Side-chain replacements in a nanobody designed against SecB

The starting design is a nanobody (VHH) modelled against one face of the preprotein translocase subunit SecB from Bacillaceae. Residues are numbered sequentially along each chain, not by an antibody scheme.

Target sequence: MSDIKSVLKFNDFLVEETIFKRNYVEAGDFDLEFDFNASAMLSETEDKAKLELTCILFDEDFNDGKAPFYMKTTIVGHFECENVSIQEFEFNAMAILLPYIRAFITSFTSQSGIPPVILPPINVFNYFKRENNNQN

Starting design: QVQLQESGGGLVEAGGSLRLSCLGSGLLSSLIIAGWFRQAPGKEREFVASISKSKKKTNYADSVKGRFTISRDNAKNTVYLQMSSLKPEDTAVYYCAGVGEYGRFVWGQGTQVTVSS

This is the structural model for those sequences.
């Protein structure tokens, strides 16, 4: 891919913040809305970096009463790096952190009295009929 | 798995315009972030532009701000790069890239853009 090999070592991550809010809605099928945002920072010596990765569920539909809940989760991953641009680091770090934020969201929602959210979604989220008996 | 295929590259005169397209394998709407990188002969690969799944957040390299516009059509599984006011220094292989929902960073195979004086 590149003439110079980028080095990226994942060290750990933390859950920085989770916000969860419910609506009063009728039971039914909802198209799961989600998005991700990332904020990358390199150290001054450019040998360390962190990525704040945020996943937002139902960002628009919650305020309109069109979604059964809102959830925003931010995790921060810590990395050691060499020969990386900040934008390329952002893409690579997102790829590394995505499974972790997915697992957190599934675990949180499965314990919150709603059907577990599994990203990427089946295009339809059934608020009352979905069982969390699939332990994925 | 996820495959990105670029098209729209070619030869164009300086000052001209070109539109690159990147077609995802049926799951582009599942790409968390999509973008374009480029690599000129003898140079390191550099970031060009990126766009989030919601299309609310876009980023551009300083060298292309005001001349290039990234967009995406999630229903067509396509990401676009509209390039205007092209310069010879924009000559490069342009790669579509993205992060899929399963945490994979994926690259396209690249399309050559050549800007003649």
């Amino acid at each position: 891919m590149s003439d110079i090999k980028s080095v990226l070592k994942f060290n750990d991550f933390l859950v920085e913040e989770t916000i969860f809010k419910r609506n009063y809605v009728e039971a039914g099928d909802f198209d799961l809305e989600f998005d991700f945002n990332a904020s990358a920072m390199l150290s001054e010596t450019e040998d360390k970096a962190k990525l704040e990765l945020t996943c937002i569920l139902f960002d628009e539909d919650f305020n309109d009463g069109k979604a059964p809940f809102y959830m925003k989760t931010t995790i921060v991953g810590h990395f050691e790096c060499e020969n990386v641009s900040i934008q390329e680091f952002e893409f690579n770090a997102m790829a590394i952190l995505l499974p972790y934020i997915r697992a957190f969201i599934t675990s949180f929602t499965s314990q919150s009295g709603i059907p577990p959210v599994i990203l990427p979604p089946i295009n339809v989220f059934n608020y009352f009929k979905r069982e969390n008996n699939n332990q994925n | 798995q996820v495959q990105l295929q670029e098209s729209g590259g070619g030869l164009v005169e300086a000052g001209g315009s070109l539109r690159l397209s990147c077609l995802g394998s049926g799951l582009l709407s599942s790409l968390i972030i999509a973008g374009w990188f480029r690599q000129a002969p003898g140079k390191e690969r550099e970031f060009v532009a990126s766009i989030s799944k919601s299309k609310k957040k876009t980023n551009y390299a300083d060298s292309v701000k005001g001349r290039f516009t990234i967009s995406r059509d999630n229903a067509k599984n396509t990401v676009y790069l509209q390039m205007s006011s092209l310069k010879p220094e924009d000559t490069a292989v342009y790669y579509c890239a993205g992060v899929g929902e399963y945490g994979r960073f994926v690259w396209g195979q690249g399309t050559q853009v050549t800007v003649s004086s």

The binder's CDR1, CDR3 and framework lie over a helical stretch of the target that includes Phe91, Met94 and Leu98. CDR2 runs alongside the target strand carrying Phe34, Asp35 and Phe36, and CDR3 reaches a target loop at Pro120. All structures and binding outcomes here are computer predictions, not measurements. Each mutant is built on the best design so far, the incumbent, and its replacements are carried forward only if it beats that design.

The first mutant is I32L+S52K+G103Y. The binder's Ile32, in CDR1, rests against target Phe36, Met94 and Leu98. Its Ser52, in CDR2, grazes target Asp35 and Phe36, and its Gly103, in CDR3, grazes target Ala95 and Leu98. With these replacements in place, the binder is predicted to underperform the incumbent by a wide margin. No reliable binding mode emerges. Long or bulky side chains may not fit where serine and glycine sat, but the effects cannot be separated.

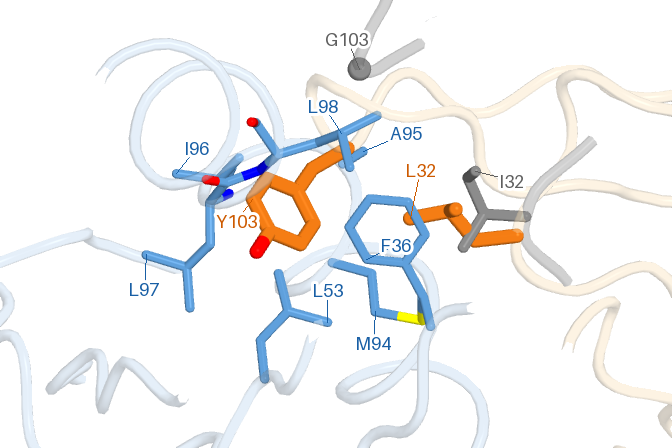
G103Y and I32L overlaid on the incumbent's pose near target Phe36, Met94, Ala95 and Leu98, with old side chains gray, new ones orange and target residues blue. These views use one predicted model apiece and draw its polar contacts as dashes; the text counts only contacts that most of the models share.

A34P+S52G changes the binder's Ala34, in CDR1 at the fringe of target Phe91, and again Ser52 beside the target strand. The pair likely disfavors complex formation strongly, and the model cannot place the mutant with confidence. Proline removes a backbone hydrogen-bond donor and glycine adds flexibility, so either could unsettle the binding loops.

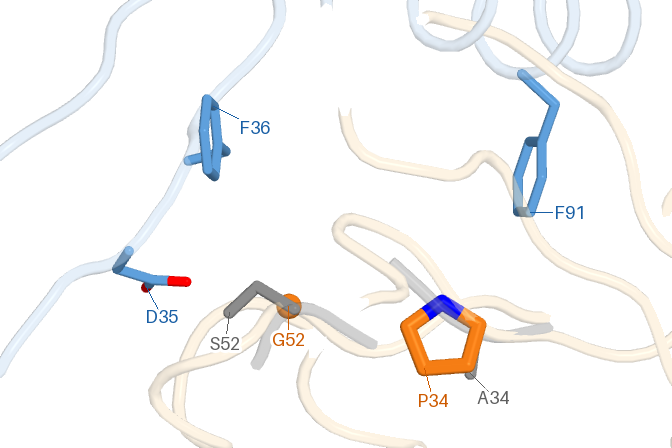
S52G and A34P overlaid on the incumbent's pose, with target Asp35, Phe36 and Phe91.

In S54L+Y102W, the binder gives up Ser54 in CDR2, which hydrogen-bonds to target Asp35, and Tyr102 in CDR3, which leans on target Pro120. The modelled complex seems far more loosely bound, with no dependable pose. Leucine's side chain cannot hydrogen-bond to an aspartate, and tryptophan may be too large for the spot by the proline. Either could be responsible.

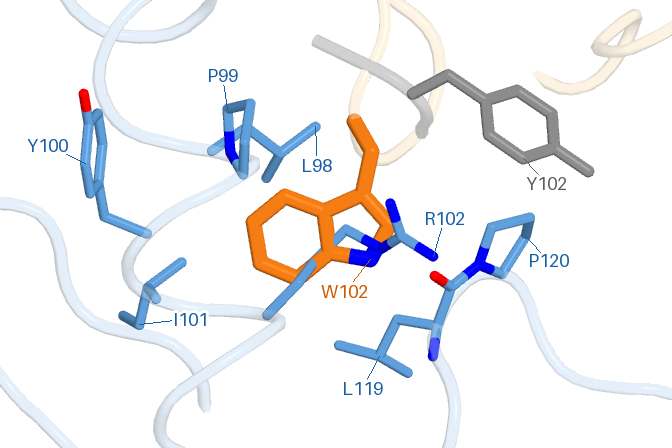
Y102W overlaid on the incumbent's pose, near target Pro99, Arg102, Leu119 and Pro120.

I32Y+K53R+Y102L alters all three CDRs. Binder Ile32 sits in the nonpolar patch around target Met94, binder Lys53 lies along target Phe34, and binder Tyr102 meets target Pro120. This mutant is expected to fall far short of the incumbent, and its placement is uncertain. Tyrosine could crowd the patch, though nothing here singles it out.

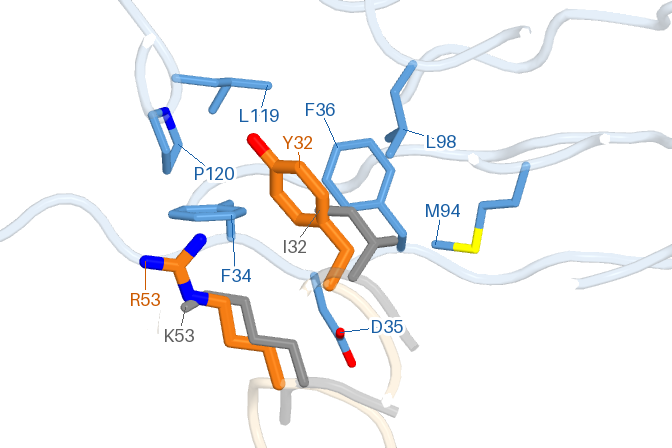
I32Y and K53R with target Phe34, Phe36, Met94 and Leu98.

G35S+G98L+G100S adds side chains to three binder glycines. Gly35 in CDR1 and Gly98 in CDR3 skim target Phe91, while Gly100 in CDR3 skims target Leu98. The combination likely works heavily against complex formation. The model finds no convincing arrangement, perhaps because the glycines near Phe91 leave room that its ring needs.

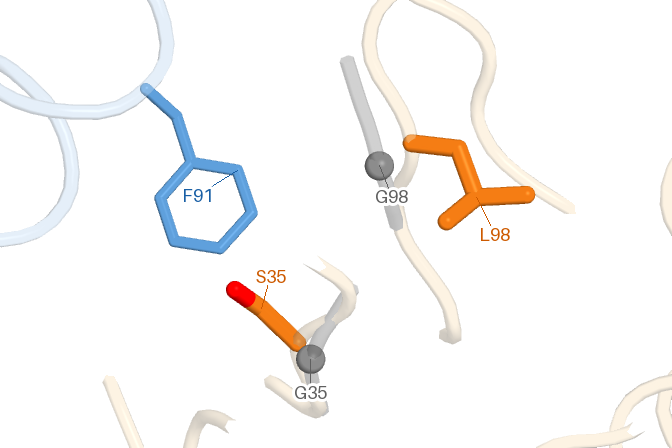
G35S and G98L overlaid on the incumbent's pose beside target Phe91.

K53R is next made alone, at the CDR2 lysine that lies against target Phe34. With it, the predicted complex seems much more loosely bound, and no trustworthy pose is found. Arginine keeps both the positive charge and a long nonpolar stem, so the contacts do not explain so large a drop.

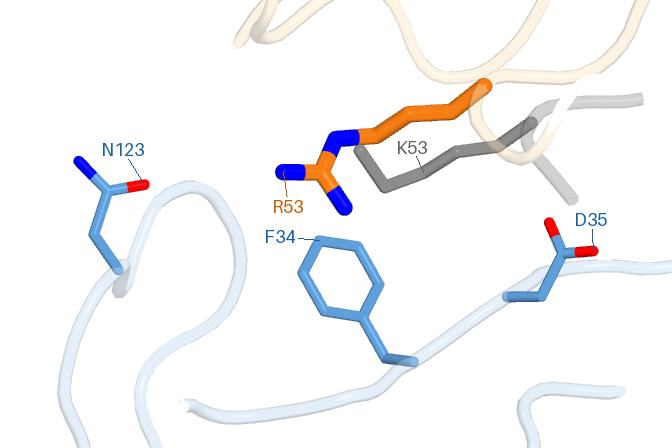
K53R with target Phe34, Asp35 and Asn123.

V99D replaces a CDR3 valine that rests on Phe91 and Ala95 of the target helix. With V99D in place, the binder is predicted to do far worse than the incumbent, and it has no well-defined position on the target. The likely reason is the cost of stripping water from a carboxylate and setting it against a nonpolar surface.

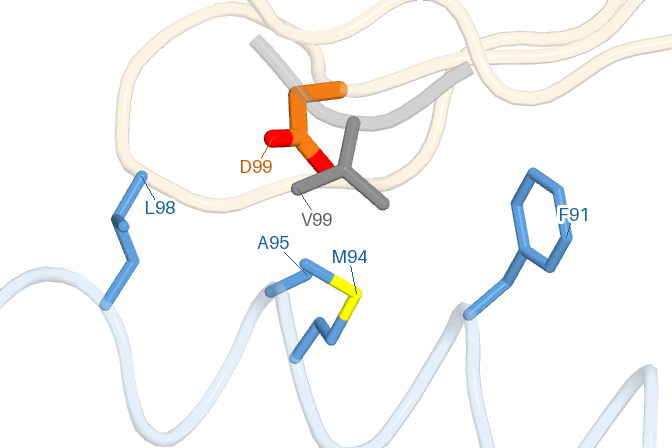
V99D overlaid on the incumbent's pose, with target Phe91, Met94, Ala95 and Leu98.

I32K+A97W changes binder Ile32, among target Phe36, Met94 and Leu98, and binder Ala97, which just reaches target Phe91 from the base of CDR3. The pair likely disfavors complex formation severely, and the docking is unresolved. A charge in the nonpolar patch and a large ring in place of a methyl group are both plausible causes.

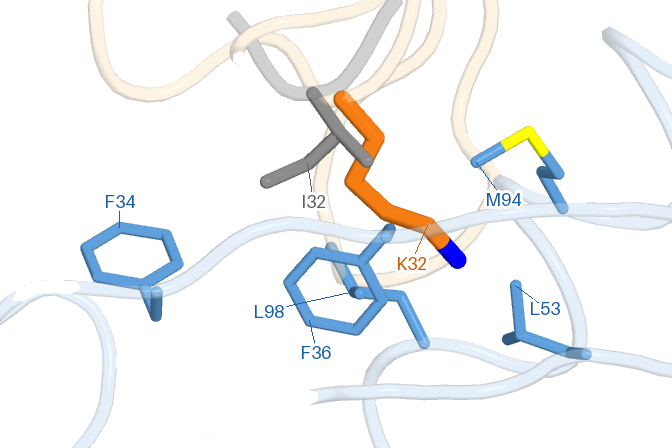
I32K overlaid on the incumbent's pose, among target Phe34, Phe36, Met94 and Leu98.

I33L reshapes a CDR1 side chain that lies on target Phe91 and Met94. With I33L, the modelled complex seems more tightly bound, and this mutant becomes the incumbent. Leu33 keeps those contacts and also reaches target Glu90. Leucine is the same size as isoleucine but branches farther from the backbone, which probably suits the contour of the helix better.

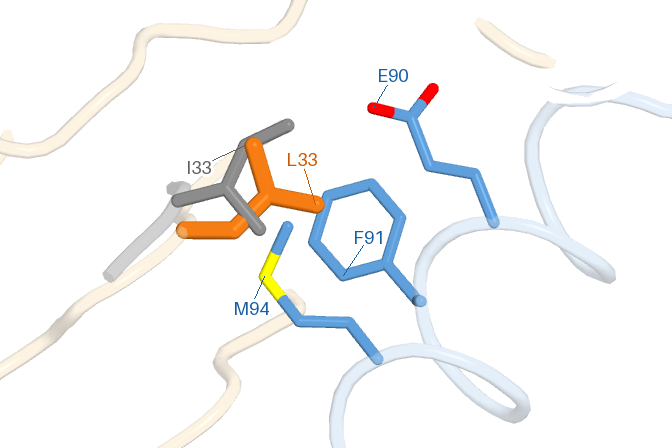
I33L with target Glu90, Phe91 and Met94.

S30E+K57N+G98M involves the binder's Ser30 in CDR1, which has no lasting target contact, Lys57 in CDR2, which hydrogen-bonds to the backbone of target Ala38, and Gly98, at the edge of target Phe91. The mutant is predicted to trail the incumbent badly. On the binder, Glu30 now touches target Phe34, Asn57 bonds to target Asn37 instead, and Met98 finds no regular partner. Binder Tyr102 gains target Arg102, while binder Trp107 loses target Glu88. The lost backbone bond or the bulk at position 98 may outweigh the gains.

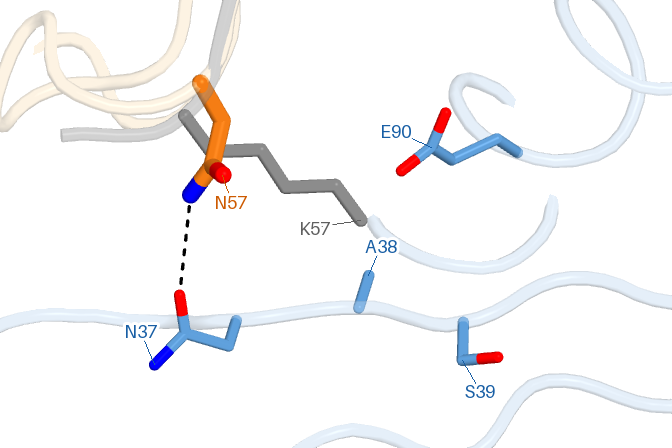
K57N with target Asn37, Ala38, Ser39 and Glu90.

E101V+R104D changes two CDR3 residues. Binder Glu101 touches target Pro120 and makes a backbone hydrogen bond with target Arg102, while binder Arg104 brushes target Ala95. The pair likely favors complex formation, and both replacements join Leu33 in the incumbent. Val101 loses the hydrogen bond but contacts target Phe36 as well as Pro120, binder Tyr102 picks up target Arg102, and Asp104 makes no sustained contact. A nonpolar residue plausibly fits better between a phenylalanine and a proline, although the charge reversal at 104 may also contribute.

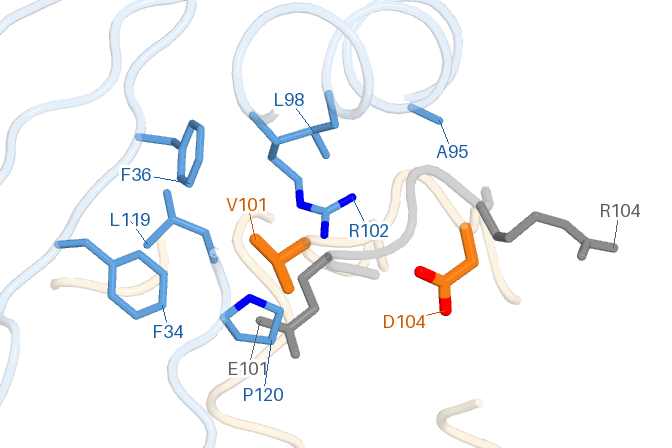
E101V and R104D with target Phe36, Ala95, Arg102 and Pro120.

V99I adds one carbon to the CDR3 valine, which in the incumbent touches target Phe91, Met94 and Ala95. The predicted complex seems much more loosely bound. Ile99 keeps Phe91 and Ala95 but loses Met94. Binder Leu33, Phe37 and Phe105 also lose target Glu90, Glu88 and Asn92, respectively. In exchange, binder Asn59 hydrogen-bonds to target Glu90 and binder Val101 reaches target Phe34 and Arg102. This suggests a site so snug that slight extra bulk shifts the binder on the helix.

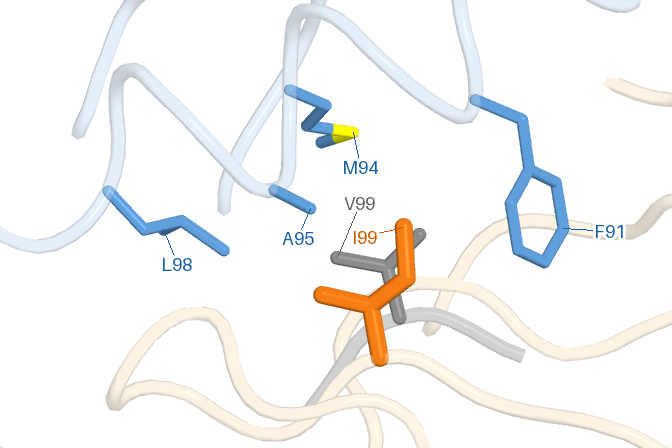
V99I with target Phe91, Met94, Ala95 and Leu98.

V101L enlarges the CDR3 residue between target Phe36 and Pro120. With V101L in place, the binder is predicted roughly to match the incumbent, so valine stays. Leu101 keeps both contacts and extends to target Phe34, Arg102 and Leu119. The site appears to have room to spare, but touching more residues brings no clear benefit.

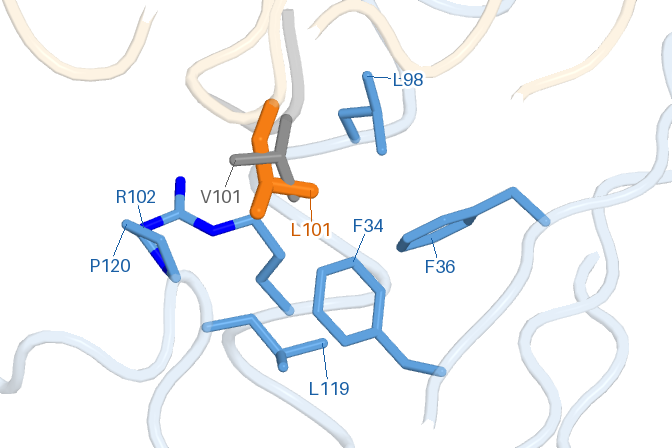
V101L with target Phe34, Phe36, Arg102, Leu119 and Pro120.

L33F+K53Y+G100T follows. Binder Leu33 covers target Glu90, Phe91 and Met94, binder Lys53 lies on target Phe34 and hydrogen-bonds to its backbone, and binder Gly100 skims target Leu98. The set likely leaves complex formation about unaffected and is not kept. The new Phe33 loses Glu90, Tyr53 stays on Phe34 and makes a backbone hydrogen bond with target Asp35, and Thr100 still only skims Leu98. Binder Ser52 gains a bond to Asp35, binder Val101 reaches target Arg102, and binder Lys57 trades its bond to target Ala38 for contact with Asn37. Gains and losses may simply cancel.

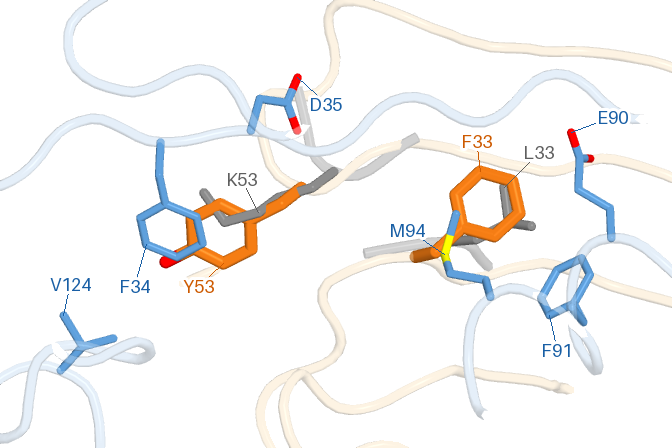
L33F and K53Y with target Phe34, Asp35, Glu90, Phe91 and Met94.

I32V+K53R+S54N revisits binder Ile32, against target Phe36, Met94 and Leu98, binder Lys53, on target Phe34, and binder Ser54, bonded to target Asp35. The modelled complex seems more tightly bound, and all three replacements enter the incumbent. Val32 and Arg53 retain their predecessors' contacts, Asn54 both bonds to Asp35 and rests against it, and binder Val101 gains target Phe34. The smaller valine or the longer asparagine may seat the loops better, but neither is tested alone. Since K53R by itself fared very poorly in the starting design, its effect apparently depends on the surrounding residues.

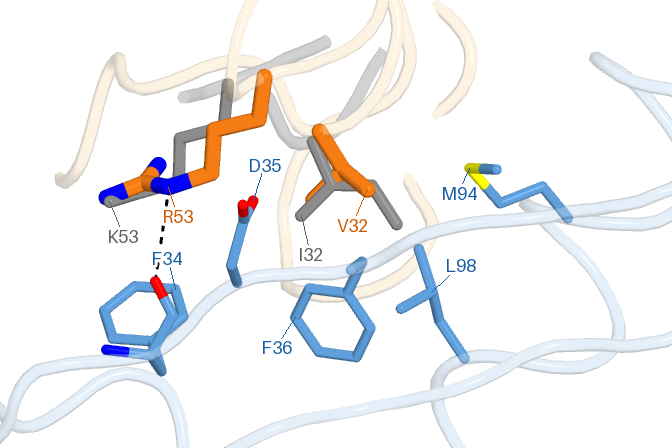
I32V and K53R with target Phe34, Asp35, Phe36, Met94 and Leu98.

L33R+G103W replaces binder Leu33, on target Glu90, Phe91 and Met94, and binder Gly103, which passes lightly over target Ala95, Leu98 and Pro99. The mutant is expected to underperform the incumbent greatly, and no credible pose results. Arginine brings charge to a mostly nonpolar site, and tryptophan may collide with the helix. The earlier mutant with tyrosine at 103 also lost its pose, though it too carried other changes.

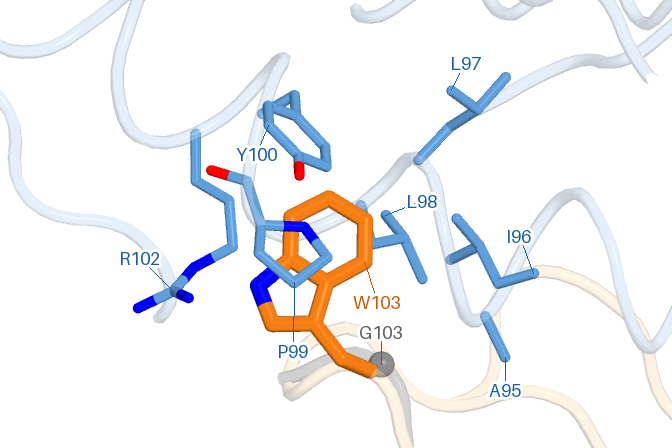
G103W overlaid on the incumbent's pose, near target Ala95, Leu98, Pro99 and Arg102.

V32D+L33I changes neighboring CDR1 residues. Val32 touches target Phe36, Met94 and Leu98, and Leu33 touches target Glu90, Phe91 and Met94. The pair likely disfavors complex formation strongly, with the model unable to settle on a pose. The starting design docks with Ile33, so the likelier cause is the aspartate in the nonpolar patch.

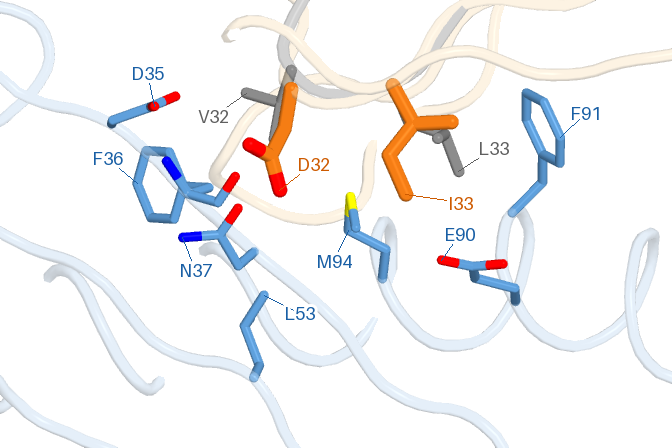
L33I and V32D overlaid on the incumbent's pose, with target Phe36, Glu90, Phe91 and Met94.

S50T adds a methyl group to a CDR2 serine that lies against target Phe91. With S50T, the predicted complex seems more loosely bound, so serine stays. Thr50 does not hold the Phe91 contact, and binder Phe37 loses target Glu88, while the framework's Arg45, Tyr95 and Trp107 gain contact with target Met1. The added branch probably nudges the binder out of its close fit around the ring.

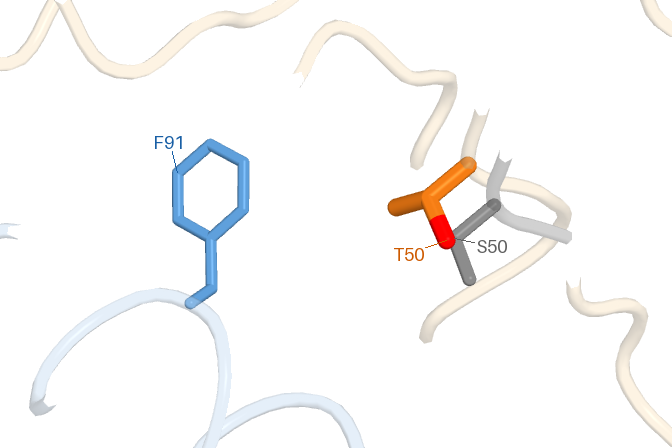
S50T beside target Phe91.

The best design overall carries I32V+I33L+K53R+S54N+E101V+R104D. It is predicted to bind far better than the starting design, and its interface is modelled with confidence.

Final design: QVQLQESGGGLVEAGGSLRLSCLGSGLLSSLVLAGWFRQAPGKEREFVASISRNKKKTNYADSVKGRFTISRDNAKNTVYLQMSSLKPEDTAVYYCAGVGVYGDFVWGQGTQVTVSS

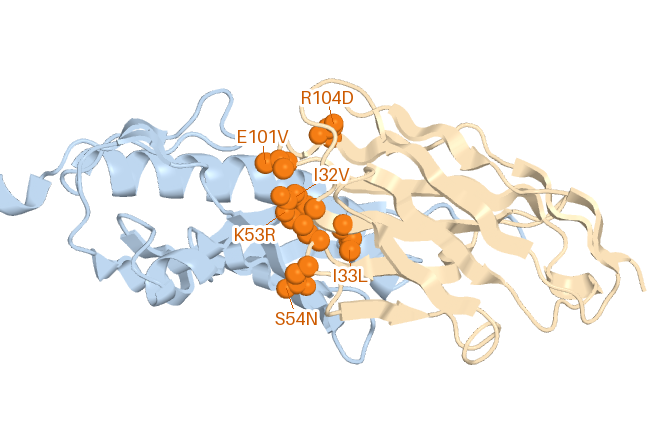
The whole final complex, with the target in pale blue, the binder in pale orange and side chains that differ from the start as orange spheres.

The predictions favor a close-fitting, mostly nonpolar surface over the target helix. Target Phe91 is its center, surrounded by binder Leu33, Phe37, Ser50, Val99 and Phe105. Leucine is preferred to isoleucine at binder position 33, serine to threonine at 50, and valine to both isoleucine and aspartate at 99. Position 32 suits a compact aliphatic residue, valine or isoleucine, against target Phe36, Met94 and Leu98. Position 101 accepts valine or leucine between target Phe36 and Pro120, with binder Tyr102 alongside on target Arg102 and Pro120.

Around this core, the favored design makes polar contacts. Binder Arg53 lies on target Phe34 and bonds to its backbone, though arginine is not suitable in every background. Binder Asn54 hydrogen-bonds to target Asp35, binder Lys57 bonds to the backbone of target Ala38, and the framework's Arg45 forms a salt bridge with target Glu88.

The predictions argue against charge at binder positions 32, 33 and 99, and against even modest extra bulk at 50 and 99. They also disfavor large side chains in place of binder Ser52, Ala97, Gly98 and Gly103. The evidence for those four sites, and for charge at 32 and 33, is less direct because it comes from mutants with several replacements.